Client: The target is a DHH family phosphoesterase from Tetragenococcus muriaticus, possibly just one domain of it: MRYLLSSDLDSYLQMSELVARSEYVTKNIVVAVASQNEIYDNITASKAADTLLSMNDIEAAFVITKQREQEISINARSTGNINVQRIMEKLGGGGHFSNAATQIKDKSVENVRKMLINELKQLNEKE

The starting design is a 68-residue minibinder: NDIDLLRELQDVLRRLAQPGLTNDDFDRLRDEATALRREFEARGAPRAADMAQQHIDLVVRAQAEANA

How does it sit?

Consultant: All structures and binding effects here are computed, not measured. The binder has three helices. Helix 1 lies along the target's Y12 to A20 stretch and reaches its Y24 and M55. Helix 2 meets target M55 and N56, while helix 3 touches target Y12, M15 and S54.

Client: The first trial is R47->Y in helix 3, where the arginine rests against target S54. Is the variant predicted to hold on as well as before?

Consultant: Yes, about as well in the model. Tyrosine keeps the S54 contact, which apparently doesn't require arginine. The starting design remains the current lead.

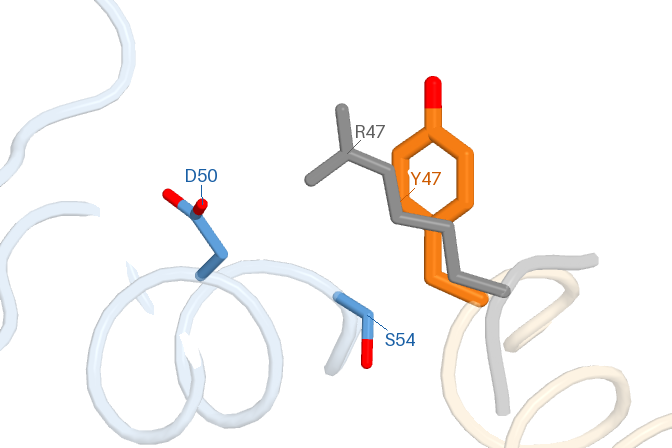
R47->Y beside target D50 and S54, with the old side chain gray, the new one orange and target residues blue. These views use one predicted model apiece and draw its polar contacts as dashes; the text goes by what most predictions agree on, which may be fewer bonds.

Client: Binder R7, in helix 1, touches target A20 and hydrogen-bonds to the backbone of A20 and S22. Would R7->L disrupt binding?

Consultant: Yes, predicted binding suffers, and the variant has no reliable placement. Leucine's side chain cannot donate hydrogen bonds, which probably costs it this anchor.

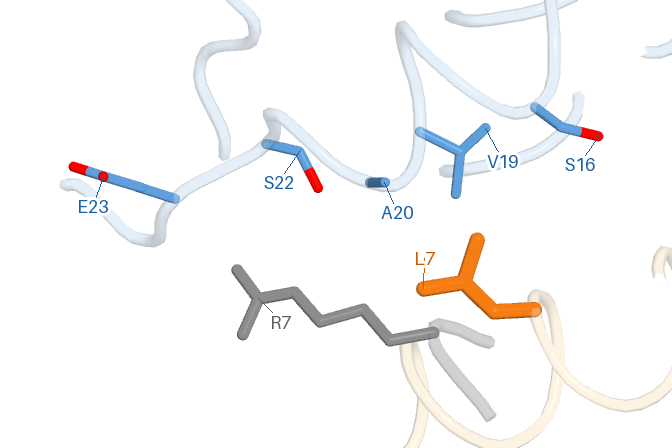
R7->L near target A20, S22 and E23.

Client: Binder I3, in helix 1, nestles against target Y24, V30 and I58. Would I3->M be an upgrade?

Consultant: No, a predicted downgrade, with an uncertain pose. Methionine is also hydrophobic, but its flexible chain may fit this patch less snugly than branched isoleucine.

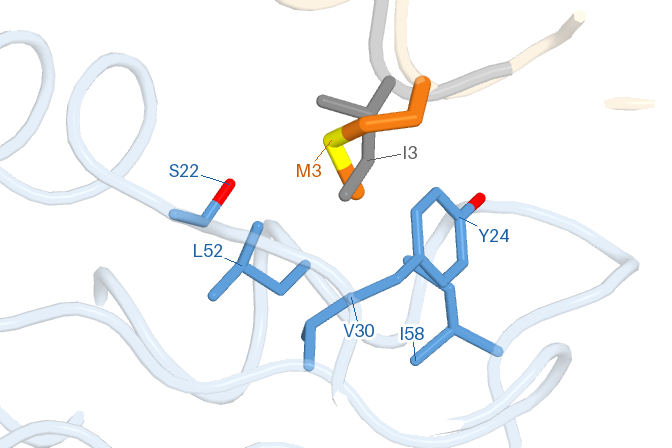
I3->M near target Y24, V30 and I58.

Client: Binder Q10, in helix 1, touches and hydrogen-bonds to target S16. After Q10->R, does binding go down?

Consultant: No, predicted binding rises sharply. Arginine lies along target S16, E17 and A20 and forms a salt bridge with E17. Binder R14 also pairs with E17, and binder R7 with target E23, although binder H55 loses a hydrogen bond to target Y12. A long, positive side chain seems well suited to this acidic area. This becomes the current lead.

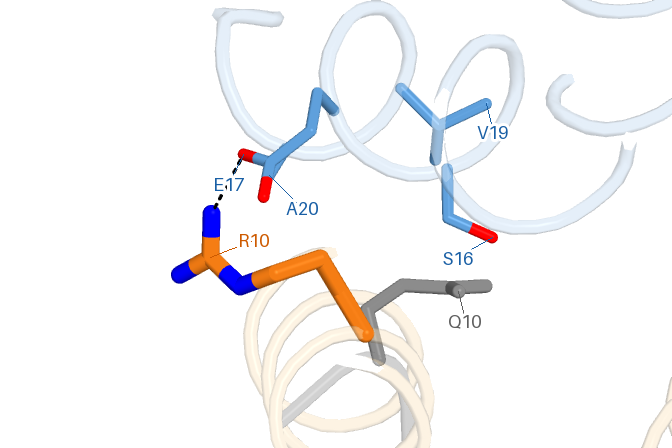
Q10->R beside target S16, E17 and A20.

Client: Binder R7 now has that E23 salt bridge alongside its hydrogen bonds to the target backbone. With R7->L on this lead, does the binder hold on as well?

Consultant: No, it is predicted to hold far less well, again without a dependable pose. Leucine can supply neither interaction, and binder R10 apparently cannot compensate.

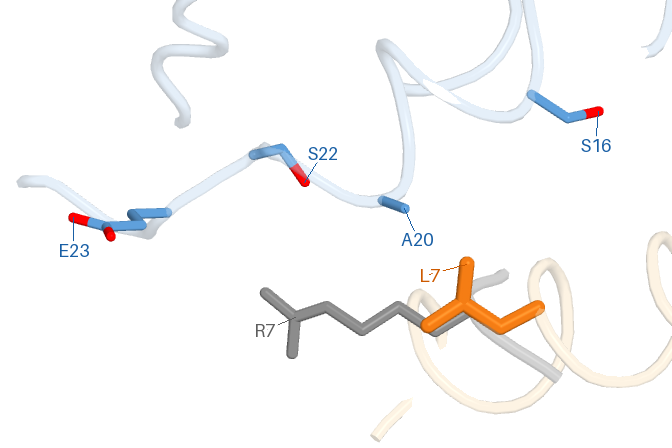
R7->L near target S16, A20, S22 and E23.

Client: Binder A17, in helix 1, only grazes target R2 and L9. Would A17->D disrupt binding?

Consultant: Yes, the model has it weakening. Aspartate presses against target L9, and the salt bridge from binder R7 to target E23 disappears. Despite added contacts elsewhere, a charge against a greasy leucine is probably costly.

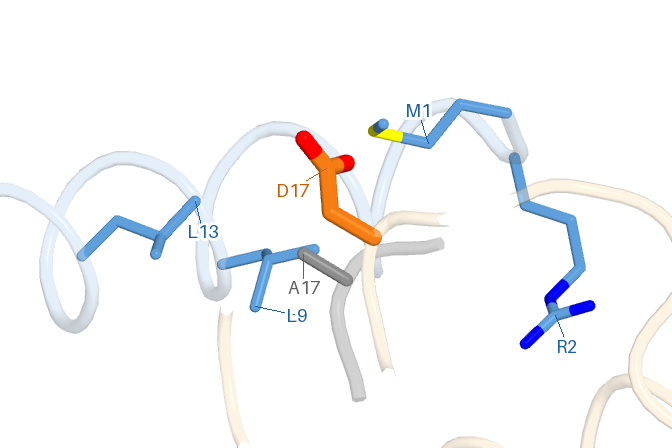
A17->D near target R2, L9 and L13.

Client: Suppose we swap in L6->V in helix 1, where the leucine sits against target V19 and M55. Is that an upgrade?

Consultant: No, a large predicted downgrade, with no trustworthy pose. Valine may be too short to span that hydrophobic patch, and it is less comfortable in a helix.

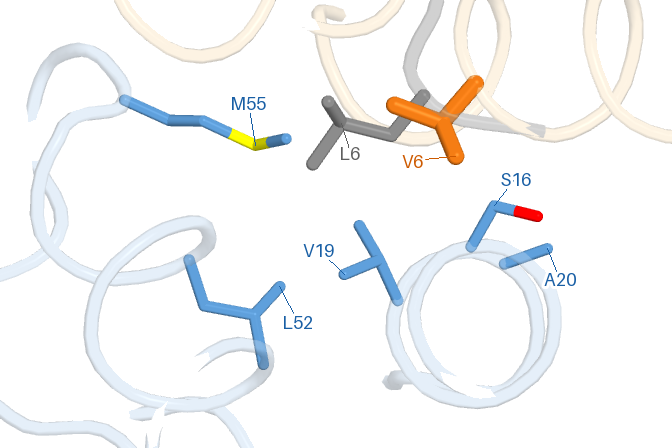
L6->V near target V19, L52 and M55.

Client: With L6->M at that same V19 and M55 patch, does binding drop?

Consultant: Yes, it is expected to drop. Methionine reaches both residues, but binder F40 loses target M55, and binder R7 loses its salt bridge. Leucine's shape seems to matter as well as its greasiness.

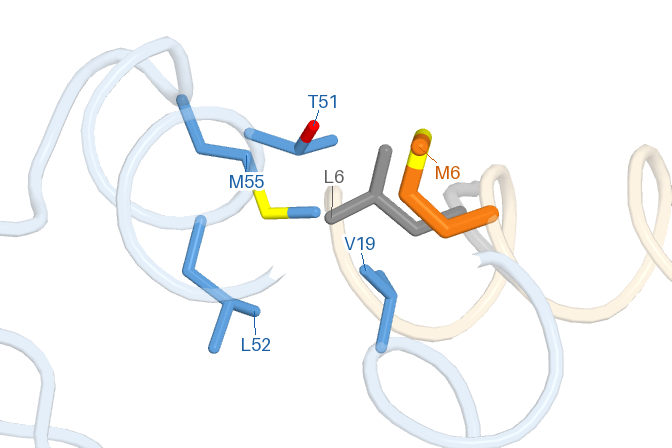
L6->M beside target V19, L52 and M55.

Client: And with L6->P facing target V19 and M55, does the binder keep its grip?

Consultant: No, its predicted grip is far weaker, and its placement is unclear. Proline has less reach and lacks the backbone hydrogen a helix needs, so it likely distorts helix 1.

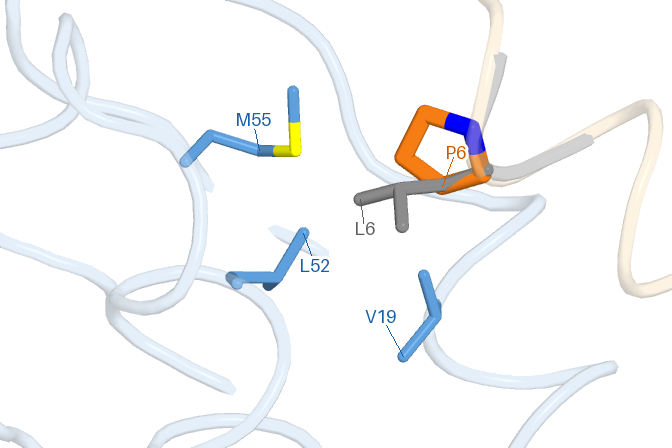
L6->P laid onto the earlier design's pose, near target V19, L52 and M55.

Client: Binder A45, in the loop before helix 3, just brushes target S54 and N56. Would A45->S disrupt binding?

Consultant: No, predicted binding looks undisturbed. Serine hydrogen-bonds to the backbone of target N56, while binder R43 and G44 lose their backbone bonds to that residue. It looks like an even trade, and the lead keeps alanine.

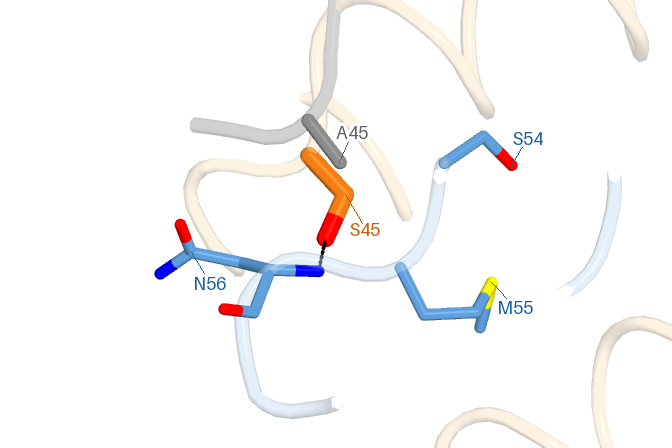
A45->S beside target S54, M55 and N56.

Client: Binder R14, in helix 1, forms a salt bridge with target E17. Would R14->Q be an improvement?

Consultant: No, a step down in the predictions. Neutral glutamine hardly reaches E17. Binder R47 gains a salt bridge with target D50, but that apparently doesn't repay the loss.

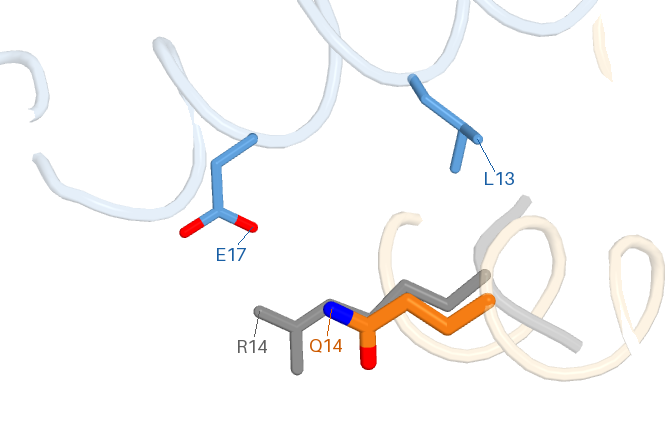
R14->Q near target L13 and E17.

Client: Binder R10 lies along target S16, E17 and A20, pairing with E17's charge. Does R10->H lower binding?

Consultant: Yes, computed binding falls. Histidine touches the same residues and hydrogen-bonds to S16 and E17, but the salt bridge is gone, as is binder R7's. Since glutamine also does worse here, arginine's charge and reach probably matter.

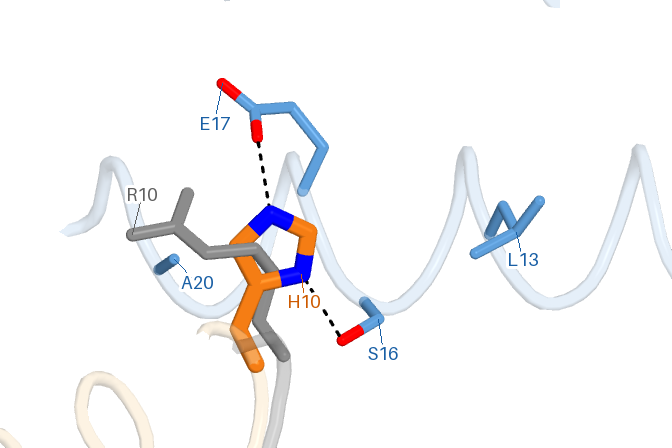
R10->H beside target S16, E17 and A20.

Client: Binder H55, in helix 3, now only skims target S16. Does the H55->L variant hold on as well?

Consultant: Yes, and it is predicted to hold better. Leucine itself only brushes target Y12, but binder M51 gains contact and a backbone hydrogen bond with that tyrosine. Binder Q54 loses its hydrogen bond to Y12, and binder R7 its salt bridge. A nonpolar neighbour may help helix 3 settle around the ring, though the contacts don't fully explain the gain. This is now the current lead.

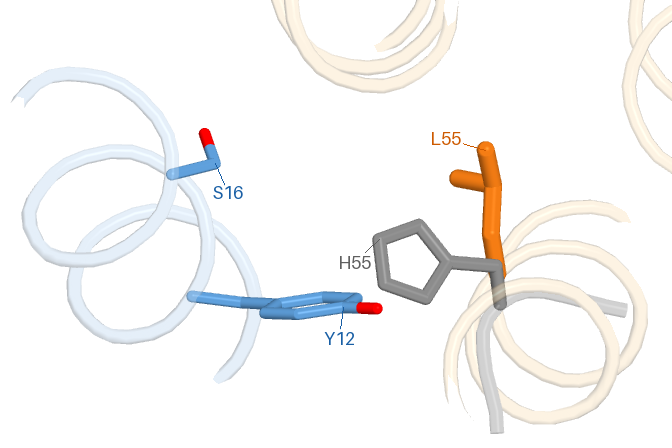
H55->L near target Y12 and S16.

Client: Binder R47 still rests against target S54. Would R47->E disrupt binding?

Consultant: Yes, binding is predicted to weaken. Glutamate keeps S54 but also lies against target D50. Neutral tyrosine was tolerated here, so repulsion between the acids is a likelier cause than the missing arginine.

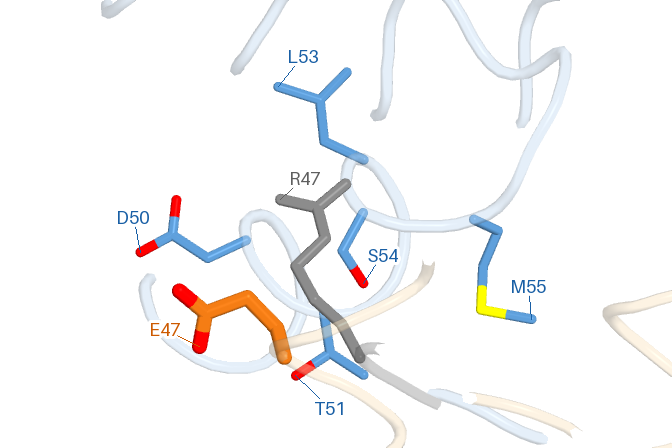
R47->E beside target D50, T51 and S54.

Client: Binder D2, at the start of helix 1, touches target M55 and sits near the similarly charged target D57. Would D2->P be an upgrade?

Consultant: No, more of a wash in the model, so aspartate stays. Proline keeps the M55 contact and is usually tolerated in a helix's first turn. Removing the charge brings no clear benefit, suggesting the repulsion is mild.

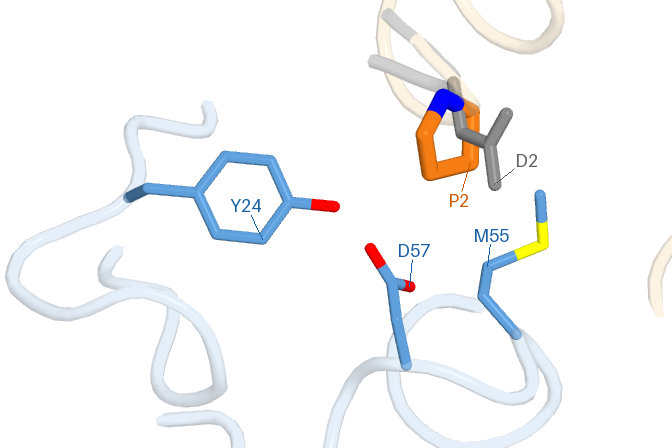
D2->P near target Y24, M55 and D57.

Client: Binder L13, in helix 1, leans on the target's Y12 and L13. After L13->A, does binding go down?

Consultant: No, predicted binding goes up a great deal. Alanine still touches both residues. Binder M51 now reaches target V19, binder L58 reaches target D8, and binder D2 hydrogen-bonds to the backbone of target N56, clear of D57. The smaller side chain may let the helices seat more closely. This becomes the current lead.

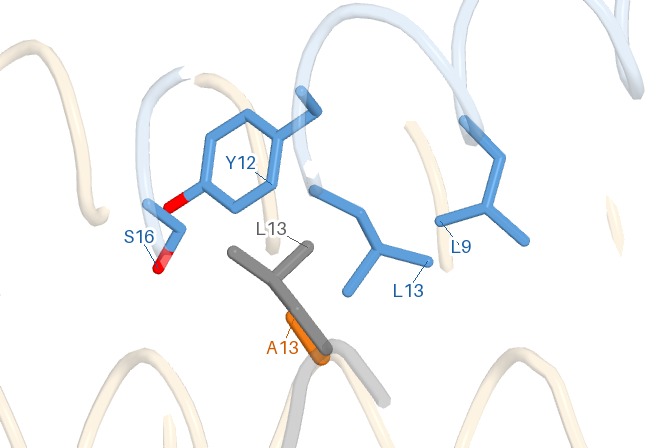
L13->A beside target L9, Y12, L13 and S16.

Client: Which design comes out best overall?

Consultant: The one carrying Q10->R, H55->L and L13->A. Its modelled interface is confident, and it is predicted to bind far better than the start: NDIDLLRELRDVARRLAQPGLTNDDFDRLRDEATALRREFEARGAPRAADMAQQLIDLVVRAQAEANA

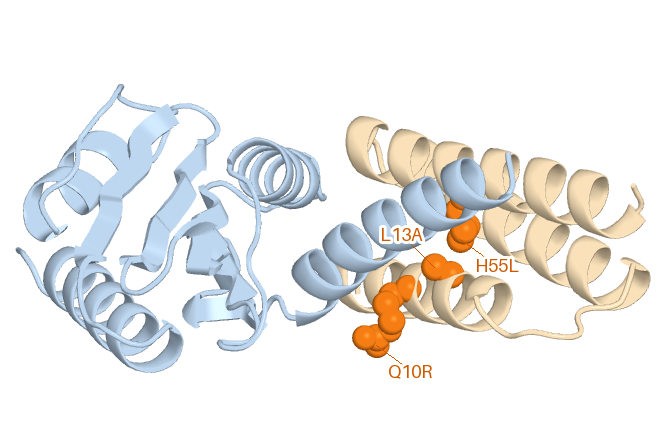
The final complex, with the target pale blue, the binder pale orange and the side chains that differ from the start as orange spheres.

Client: So what does this target want from a binder?

Consultant: The predictions favor a helix 1 that combines well-fitted hydrophobic residues with arginines. Binder I3 meets target Y24, and binder L6 covers target V19 and M55. Binder R7 bonds to the target backbone at A20 and S22, while its E23 salt bridge seems dispensable. Binder R10 and R14 supply positive charge to target E17.

Around target Y12, they favor small alanine at binder position 13 and leucine at 55, with binder M51, Q54 and L58 also against the ring. Binder positions 2 and 45 look more forgiving, and 47 accepts tyrosine.

They disfavor acids at binder positions 17 and 47, beside target L9 and D50, and replacing the arginines at 7, 10 or 14 with the neutral residues tried. They also argue against methionine at binder position 3 or 6, and especially valine or proline at 6.